The starting design is a 68-residue minibinder that lays its second and third helices across a sheet of an ANTAR domain-containing protein from Arthrobacter.

Target sequence: MQHNLKTYSFPLGAGEQCPSGTFHLDLASGRCDWSDGVFAIHGYARGEVVPTAELVMAHKHPEDREPILQLINEIRSTGGQGALFHRIIDSRGQEHRVLTLAQAGEGQGPVTAIYGLVMDFTRTVAAEAGREAAAAVAGAYANKATIEQAKGILMGRLDVQANEAFTILAVRSQHTNTKLAAVAAELVDAAGQGKLRAALQRWGQS

Starting design: MKKMTKKEFIDEMEERGLPPDNSLLQSLIDVLFANIDDDDDEINKEFANEILDKVAEIFKEHPKYFNR

The two are predicted to dock like this:
């Protein structure tokens, strides 16, 4: 079946296709190449700016910059990939809620580029017919952020890599029949209260 | 409102010609379905289909992003 995204906008009731585009970041120079969709998401026409890593970060919502930098560093060090919900502030000051998929560029040896996709769900989140979709996006933001915070705490405290940190959370979730996001929230709350050691001892992690 | 499970999302991904074992698409699945007890994770079906349609469009126009 041939898919046309314009024909599928009806189920959300919004009647419009959400903006999307692709990007390529050169890690040595900091130069970005943006498709027209990425310019549009940021509130620019092509030619109004030259995209750079600095410009990209300046448009990220301040609270989302650290998770984005962590993703970039992980891709750079591993040659891997990732996905992140985050916010941008466009050239007119309007907040956009976007999903970014990113991966290391092709080639052997050191990572020299990151490329990927950006999808703007701002209208989907705001649309009345998409109220349940908006809840899912909000839940994904909250759950992902909390899980990543918990992974970071475990990586730092137990000197383990991210995949083992995730496994620790997953094992706890299975053993307590508790959702992963709730297990992560328990750990984050414990760290914020200065009770991380006690929490990890209860988990059998010393 | 209709929901889509992780298994149904993967099936819909395959139906659109998107390889579910691709590393970038696995990252997408992970961010959407954070609960490792995956039979309980569900997302809004219209939202899931919009994501899948968008990704499929980009895959067809820029297949190099899915070469890994």
């Amino acid at each position: 079946m041939q898919h046309n995204l314009k024909t599928y906008s009806f189920p959300l009731g919004a009647g419009e296709q959400c903006p999307s585009g692709t990007f390529h970041l050169d890690l040595a120079s900091g130069r970005c190449d943006w498709s027209d969709g990425v310019f549009a998401i940021h509130g620019y026409a092509r030619g109004e700016v030259v995209p750079t890593a600095e410009l990209v970060m300046a448009h990220k919502h301040p609270e989302d910059r650290e998770p984005i930098l962590q993703l970039i560093n992980e891709i750079r060090s591993t040659g891997g990939q990732g996905a992140l919900f985050h916010r941008i502030i466009d050239s007119r000051g309007q907040e956009h809620r976007v999903l970014t998929l990113a991966q290391a560029g092709e080639g052997q040896g050191p990572v020299t580029a990151i490329y990927g996709l950006v999808m703007d769900f701002t209208r989907t989140v705001a649309a009345e017919a998409g109220r349940e979709a908006a809840a899912a996006v909000a839940g994904a933001y909250a759950n992902k952020a909390t899980i990543e915070q918990a992974k970071g705490i475990l990586m730092g405290r137990l000197d383990v890599q991210a995949n083992e940190a995730f496994t620790i959370l997953a094992v706890r979730s299975q053993h307590t029949n508790t959702k992963l996001a709730a297990v992560a929230a328990e750990l984050v709350d414990a760290a914020g209260q200065g009770k991380l050691r006690a929490a990890l001892q209860r988990w059998g992690q010393s | 409102m209709k929901k889509m499970t992780k298994k149904e999302f993967i099936d819909e991904m395959e139906e659109r010609g998107l390889p579910p074992d691709n590393s970038l698409l696995q990252s997408l699945i992970d961010v959407l379905f954070a609960n490792i007890d995956d039979d309980d994770d569900e997302i809004n079906k219209e939202f899931a289909n919009e994501i899948l349609d968008k990704v499929a469009e980009i895959f067809k126009e820029h297949p190099k992003y899915f070469n890994r």

The binder's Leu24, Leu28 and Val31, on helix 2, cover a patch around target Ala83, Phe85 and Leu101. From helix 3, Phe47, Ile51, Val55 and Ile58 meet a hydrophobic strip along target Leu117, Met119 and Phe121. All structures and binding changes here are computed predictions, not laboratory measurements.

The first mutant is F47Y/E50D. Phe47 sits among target Phe85, Phe121, Ala133 and Val137, while Glu50 touches target Leu12 and Phe121 and hydrogen-bonds to Thr124. Predicted binding is weaker. The mutant cannot be placed reliably; the added hydroxyl may suit the greasy site poorly, or aspartate may fall short of Thr124.

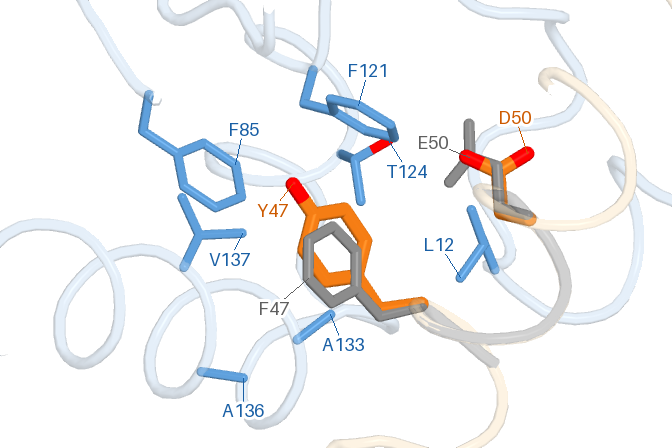
F47Y/E50D overlaid on the earlier pose, with old side chains gray, new ones orange and target residues, including Phe85, Phe121 and Thr124, blue. Each close-up shows one of several predicted models, with close polar atoms joined by dashes; only those that persist from model to model count as bonds in the text.

In K3N/K54L, Lys3 starts out salt-bridged to target Glu132, and Lys54 lies against target Met119 while hydrogen-bonding to the Cys18 backbone. Computed binding goes down. No dependable structure emerges, but losing either lysine's polar interaction could be responsible.

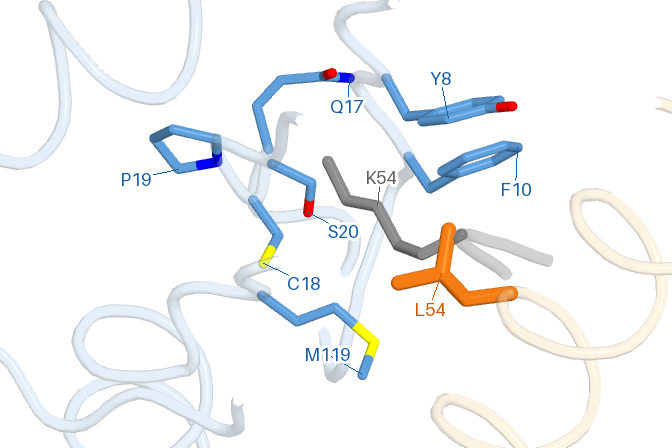
K54L near target Cys18, Ser20 and Met119.

E15D/V31A changes Glu15, on helix 1 without a lasting target contact, and Val31, which rests on target Ala83 and Phe85. The pair is predicted to be damaging. Its placement is uncertain, though alanine plausibly covers too little of this hydrophobic patch.

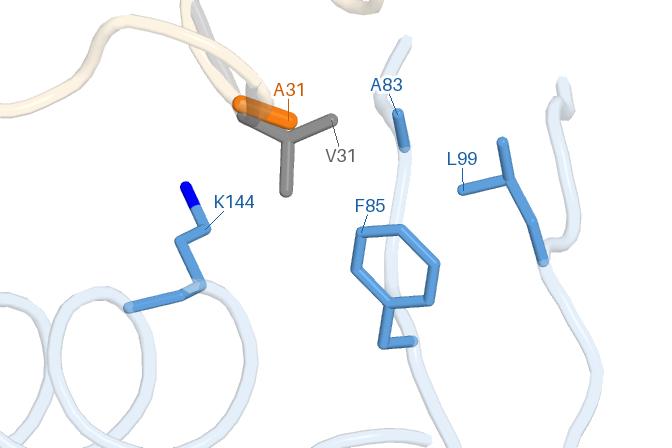
V31A overlaid on the earlier pose, by target Ala83, Phe85 and Leu99.

S23G/K54R replaces Ser23, on helix 2 against target Gln81, and Lys54, beside target Cys18 and Met119. Predicted affinity rises sharply, and this mutant becomes the incumbent, the design on which further replacements are built. Gly23 only grazes Gln81, but Arg54 contacts target Phe10, Cys18, Met119 and Phe121 and hydrogen-bonds to Ser20 and the Asp120 backbone. Its broad guanidinium group probably bridges acceptors that lysine cannot, although glycine may share the credit.

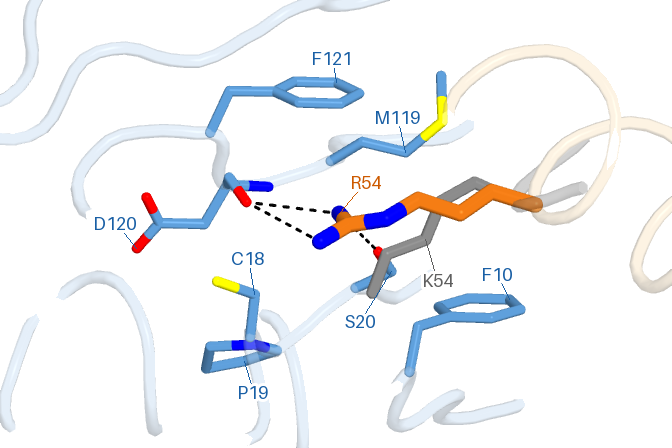
K54R among target Phe10, Cys18, Ser20 and Asp120.

R54K/V55L alters that arginine and neighbouring Val55, which touches target Met119. The mutant is predicted to bind worse. Lys54 keeps target Cys18 and Met119 but lacks the hydrogen bonds, and Leu55's added contact with target Leu117 apparently does not compensate.

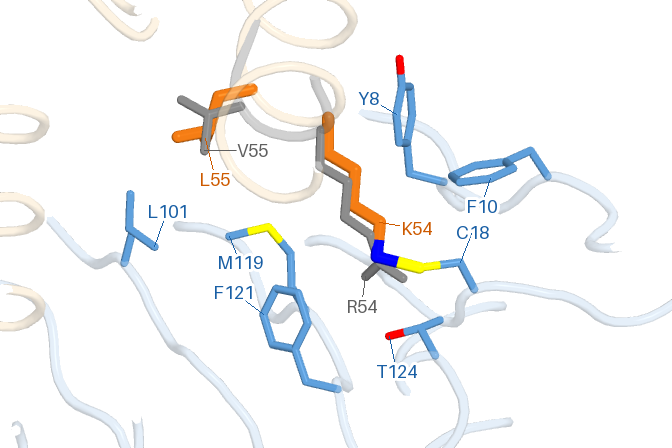
R54K/V55L near target Cys18, Leu101 and Met119.

N35W/V55W puts tryptophans at Asn35, a loop residue brushing target Lys179, and at Val55, over target Met119. Computed binding goes down steeply. There is no trustworthy pose to inspect, but an indole may be too large for the space valine fills.

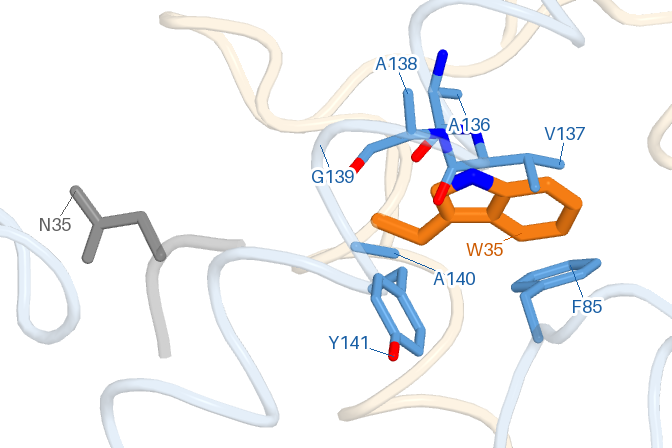
N35W overlaid on the earlier pose, near target Phe85, Val137 and Tyr141.

In L28K/E50D, the outgoing Leu28 lies on target Leu101, and Glu50 touches target Phe121 and hydrogen-bonds to Thr124. Predicted binding is much weaker, and the binder's position is unresolved. Burying a charge against leucine is a likely cost, though E50D, shared with the first mutant, may contribute.

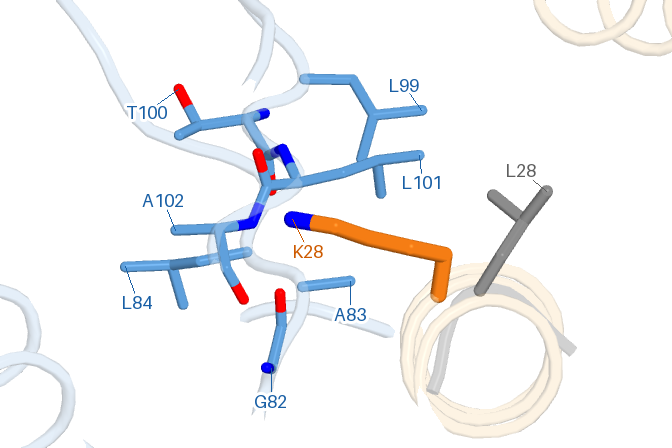
L28K overlaid on the earlier pose, facing target Ala83, Leu99 and Leu101.

R54Q/K64E exchanges Arg54, with its network around target Ser20, and Lys64, a loop residue skimming target Gln103, Glu106 and Tyr115. The pair is predicted to be tolerated, with little change, and the incumbent stays. Gln54 retains only target Met119, and Glu64 has no stable partner. Arginine thus seems dispensable here, or Glu64 offsets its loss; the contacts do not explain the result.

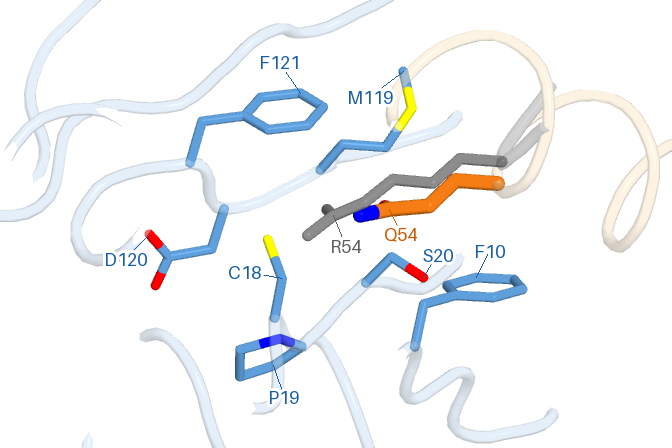
R54Q beside target Cys18, Ser20 and Met119.

E46V/R54Y changes the same arginine along with Glu46, which lies on helix 3 just within reach of target Ala129. Predicted affinity falls a long way. Val46 makes no lasting contact, and Tyr54 meets target Tyr8, Met119 and Phe121 without arginine's hydrogen bonds. A rigid ring may fit this partly polar site badly.

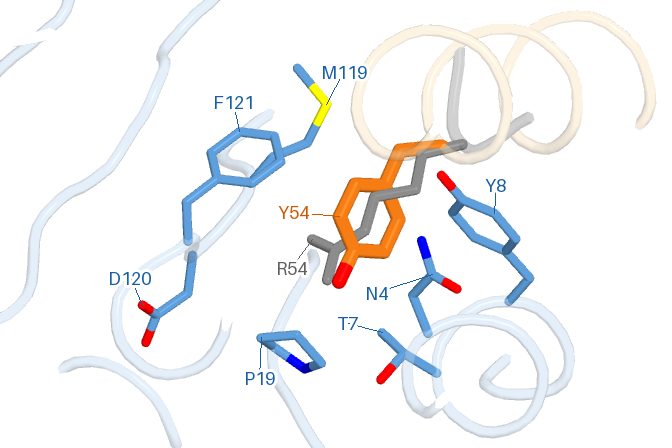
R54Y near target Tyr8, Met119 and Phe121.

L24I/R54Q combines glutamine in place of Arg54 with a change at Leu24, which touches target Gln81, Leu101 and Ala102. This is predicted to be severely damaging. Ile24 keeps those partners, and Gln54 touches target Phe10 and Met119. Since R54Q is tolerated alongside K64E, suspicion falls on isoleucine's branching near the backbone, though neither replacement is tested alone.

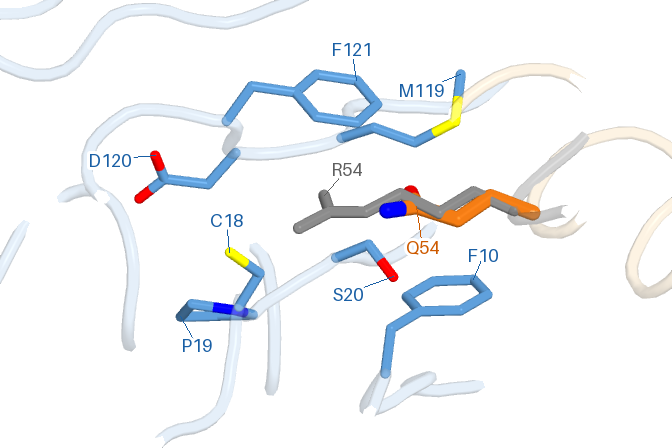
R54Q with target Phe10, Ser20 and Met119.

S27A/V31Y acts on helix 2, where Ser27 meets target Gly82 and Val31 meets target Ala83 and Phe85. Predicted binding is stronger, making this the incumbent. The binder shifts, Ala27 touches target Gln81 and Gly82, and Tyr31 spreads over target Ala83, Leu84, Phe85 and Leu99, hydrogen-bonding to the Phe85 backbone. Fuller coverage by the ring is a likely reason, and alanine may also steady the helix.

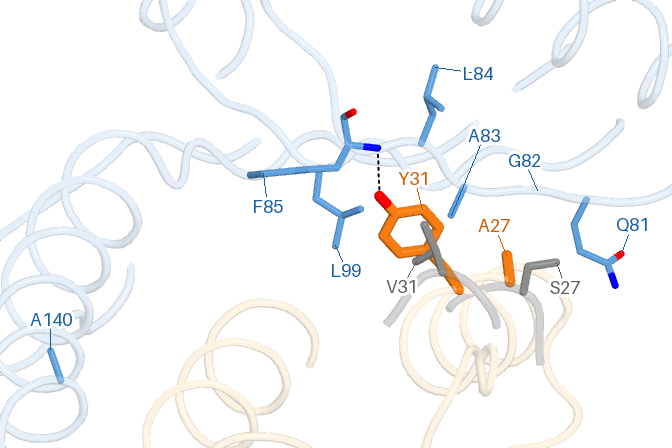
S27A/V31Y along target Gln81, Gly82, Phe85 and Leu99.

N22P/D41E involves two loop residues: Asn22 brushes target Gln103, and Asp41 has no regular partner. Computed binding is essentially unchanged, so neither replacement is kept. The pose moves, but neither new side chain engages the target steadily, which may explain the indifference.

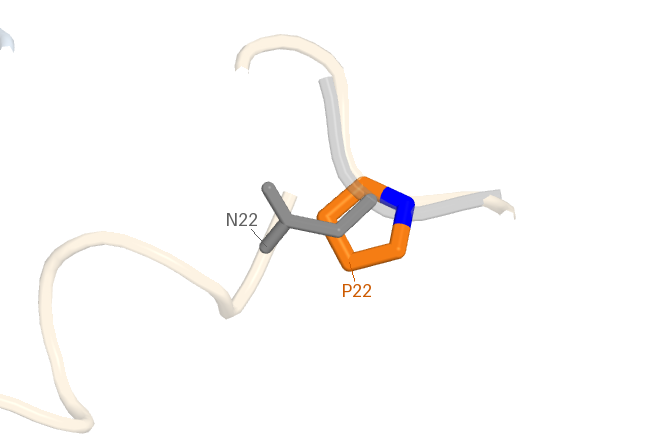
N22P, with the old binder overlaid on the new pose and no target residue close enough to draw.

N35D/H62F also changes loops, at Asn35, now without a persistent contact, and His62, which touches target Thr22. The pair is predicted to be advantageous and is carried forward. Phe62 contacts target Thr22 and Ser35, perhaps covering them better with its larger ring. Asp35 stays free, but nearby Leu32 and Ile36 gain target Val137 and Phe166 respectively, so it could help indirectly.

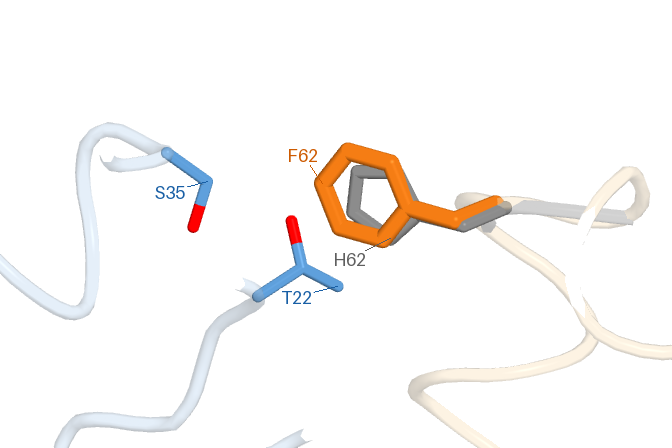
H62F by target Thr22 and Ser35, with the old binder overlaid on the new pose.

Y31E/F47L replaces two aromatics. Tyr31 by now also reaches target Val137 and Tyr141, while Phe47 lies among target Phe121, Thr124, Ala133, Ala134 and Val137. The mutant is predicted to bind far worse. In a shifted pose, Glu31 keeps the backbone hydrogen bond but loses target Leu99, Val137 and Tyr141, and Leu47 touches target Phe85, Phe121 and Thr124. Both rings seem to help span the target's sheet and adjoining helix.

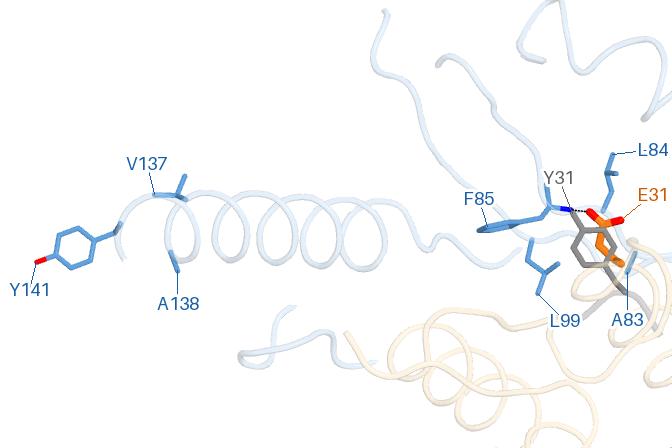
Y31E among target Phe85, Leu99, Val137 and Tyr141.

D30E/Y31E repeats the tyrosine replacement, this time with a conservative change at Asp30, which has no steady partner. Predicted affinity again falls heavily. The binder moves, Glu30 remains unengaged, and Glu31 still bonds to the backbone of target Phe85. With Phe47 intact, this suggests that the hydrogen bond cannot make up for trading a ring for a charge.

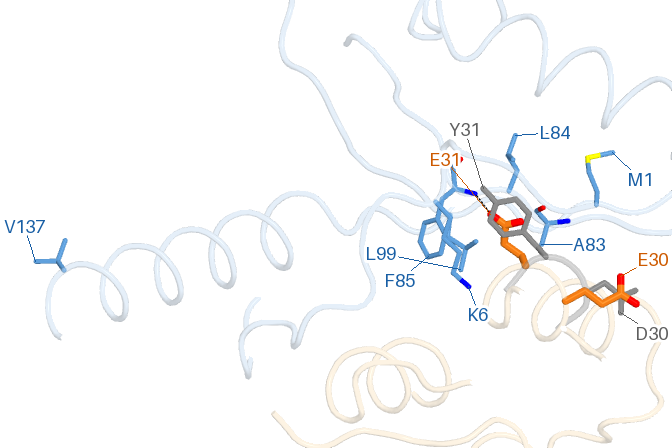
D30E/Y31E with target Ala83, Phe85, Leu99 and Val137.

E57Y/I58W changes helix 3 at Glu57, which lacks a consistent contact, and Ile58, seated on target Ser20, Leu117 and Met119. Computed binding goes down. Both rings reach target Tyr8, and Trp58 adds target Gly21 and Thr22 but leaves Met119. Their bulk may displace helix 2, since Leu24 loses its backbone hydrogen bond to target Gln103 and Tyr31 leaves target Leu99.

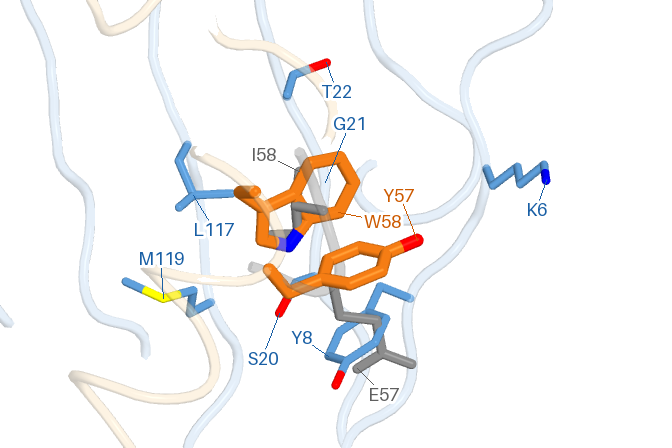
E57Y/I58W near target Tyr8, Ser20, Thr22 and Leu117.

G23D/E46H replaces Gly23, in glancing contact with target Gln81 and Gln103, and Glu46, now against target Ser9. Predicted binding is weaker. Asp23 leans on Gln81, His46 has no firm contact, and Leu24 loses its hydrogen bond as the binder shifts. A side chain at binder position 23 may hinder close approach, though the lost Ser9 contact could also matter.

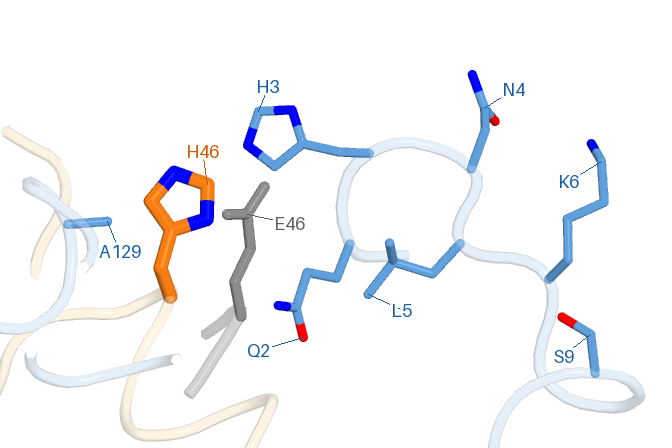
E46H near target Lys6, Ser9 and Ala129.

I36P/N44P introduces prolines at loop residues Ile36, on target Phe166, and Asn44, on target Ala133. Predicted affinity holds about level, and the incumbent is retained. Pro36 meets target Ile147 instead and Pro44 keeps Ala133, suggesting an adaptable loop.

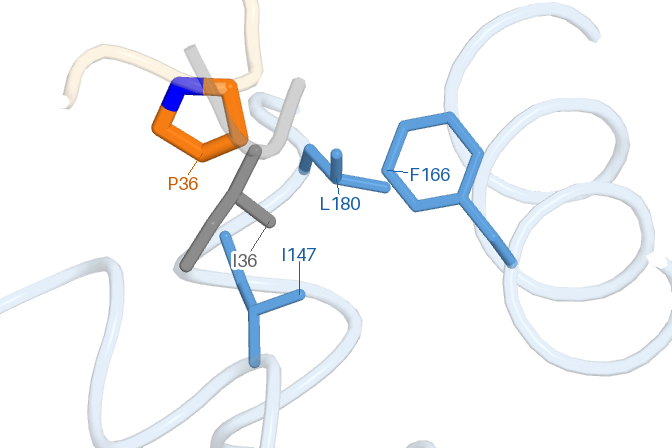
I36P by target Ile147, Phe166 and Leu180, with the old binder overlaid on the new pose.

The best design overall carries S23G/S27A/V31Y/N35D/K54R/H62F. Its interface is modelled with confidence, and it is predicted to bind far better than the start.

Final design: MKKMTKKEFIDEMEERGLPPDNGLLQALIDYLFADIDDDDDEINKEFANEILDRVAEIFKEFPKYFNR

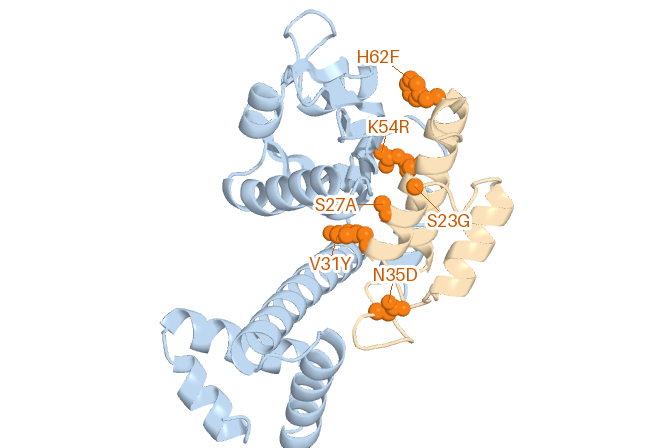
The final complex, with the target pale blue, the binder pale orange and side chains that differ from the start as orange spheres.

The predictions favor a binder that covers this target's sheet with medium-sized hydrophobic side chains at positions 24, 28, 51, 55 and 58, and spans sheet and helix with Tyr31 and Phe47. At binder position 54 they favor arginine, which hydrogen-bonds to target Ser20 and nearby backbone, although glutamine is tolerated in one pairing. The binder's small Gly23 and Ala27, like its Asp35 and Phe62, belong to favorable pairs, with their individual contributions unknown. Its loop positions 22, 36, 41, 44 and 64 appear to accept change.

The replacements to avoid, judging from paired changes, are charges at binder positions 28 and 31, alanine at 31, leucine or tyrosine at 54, and tryptophan at 55 or 58. Even the conservative L24I, F47Y and E50D appear only in mutants predicted to bind worse. Added bulk is favored where it extends hydrophobic coverage while leaving both helices seated on the sheet.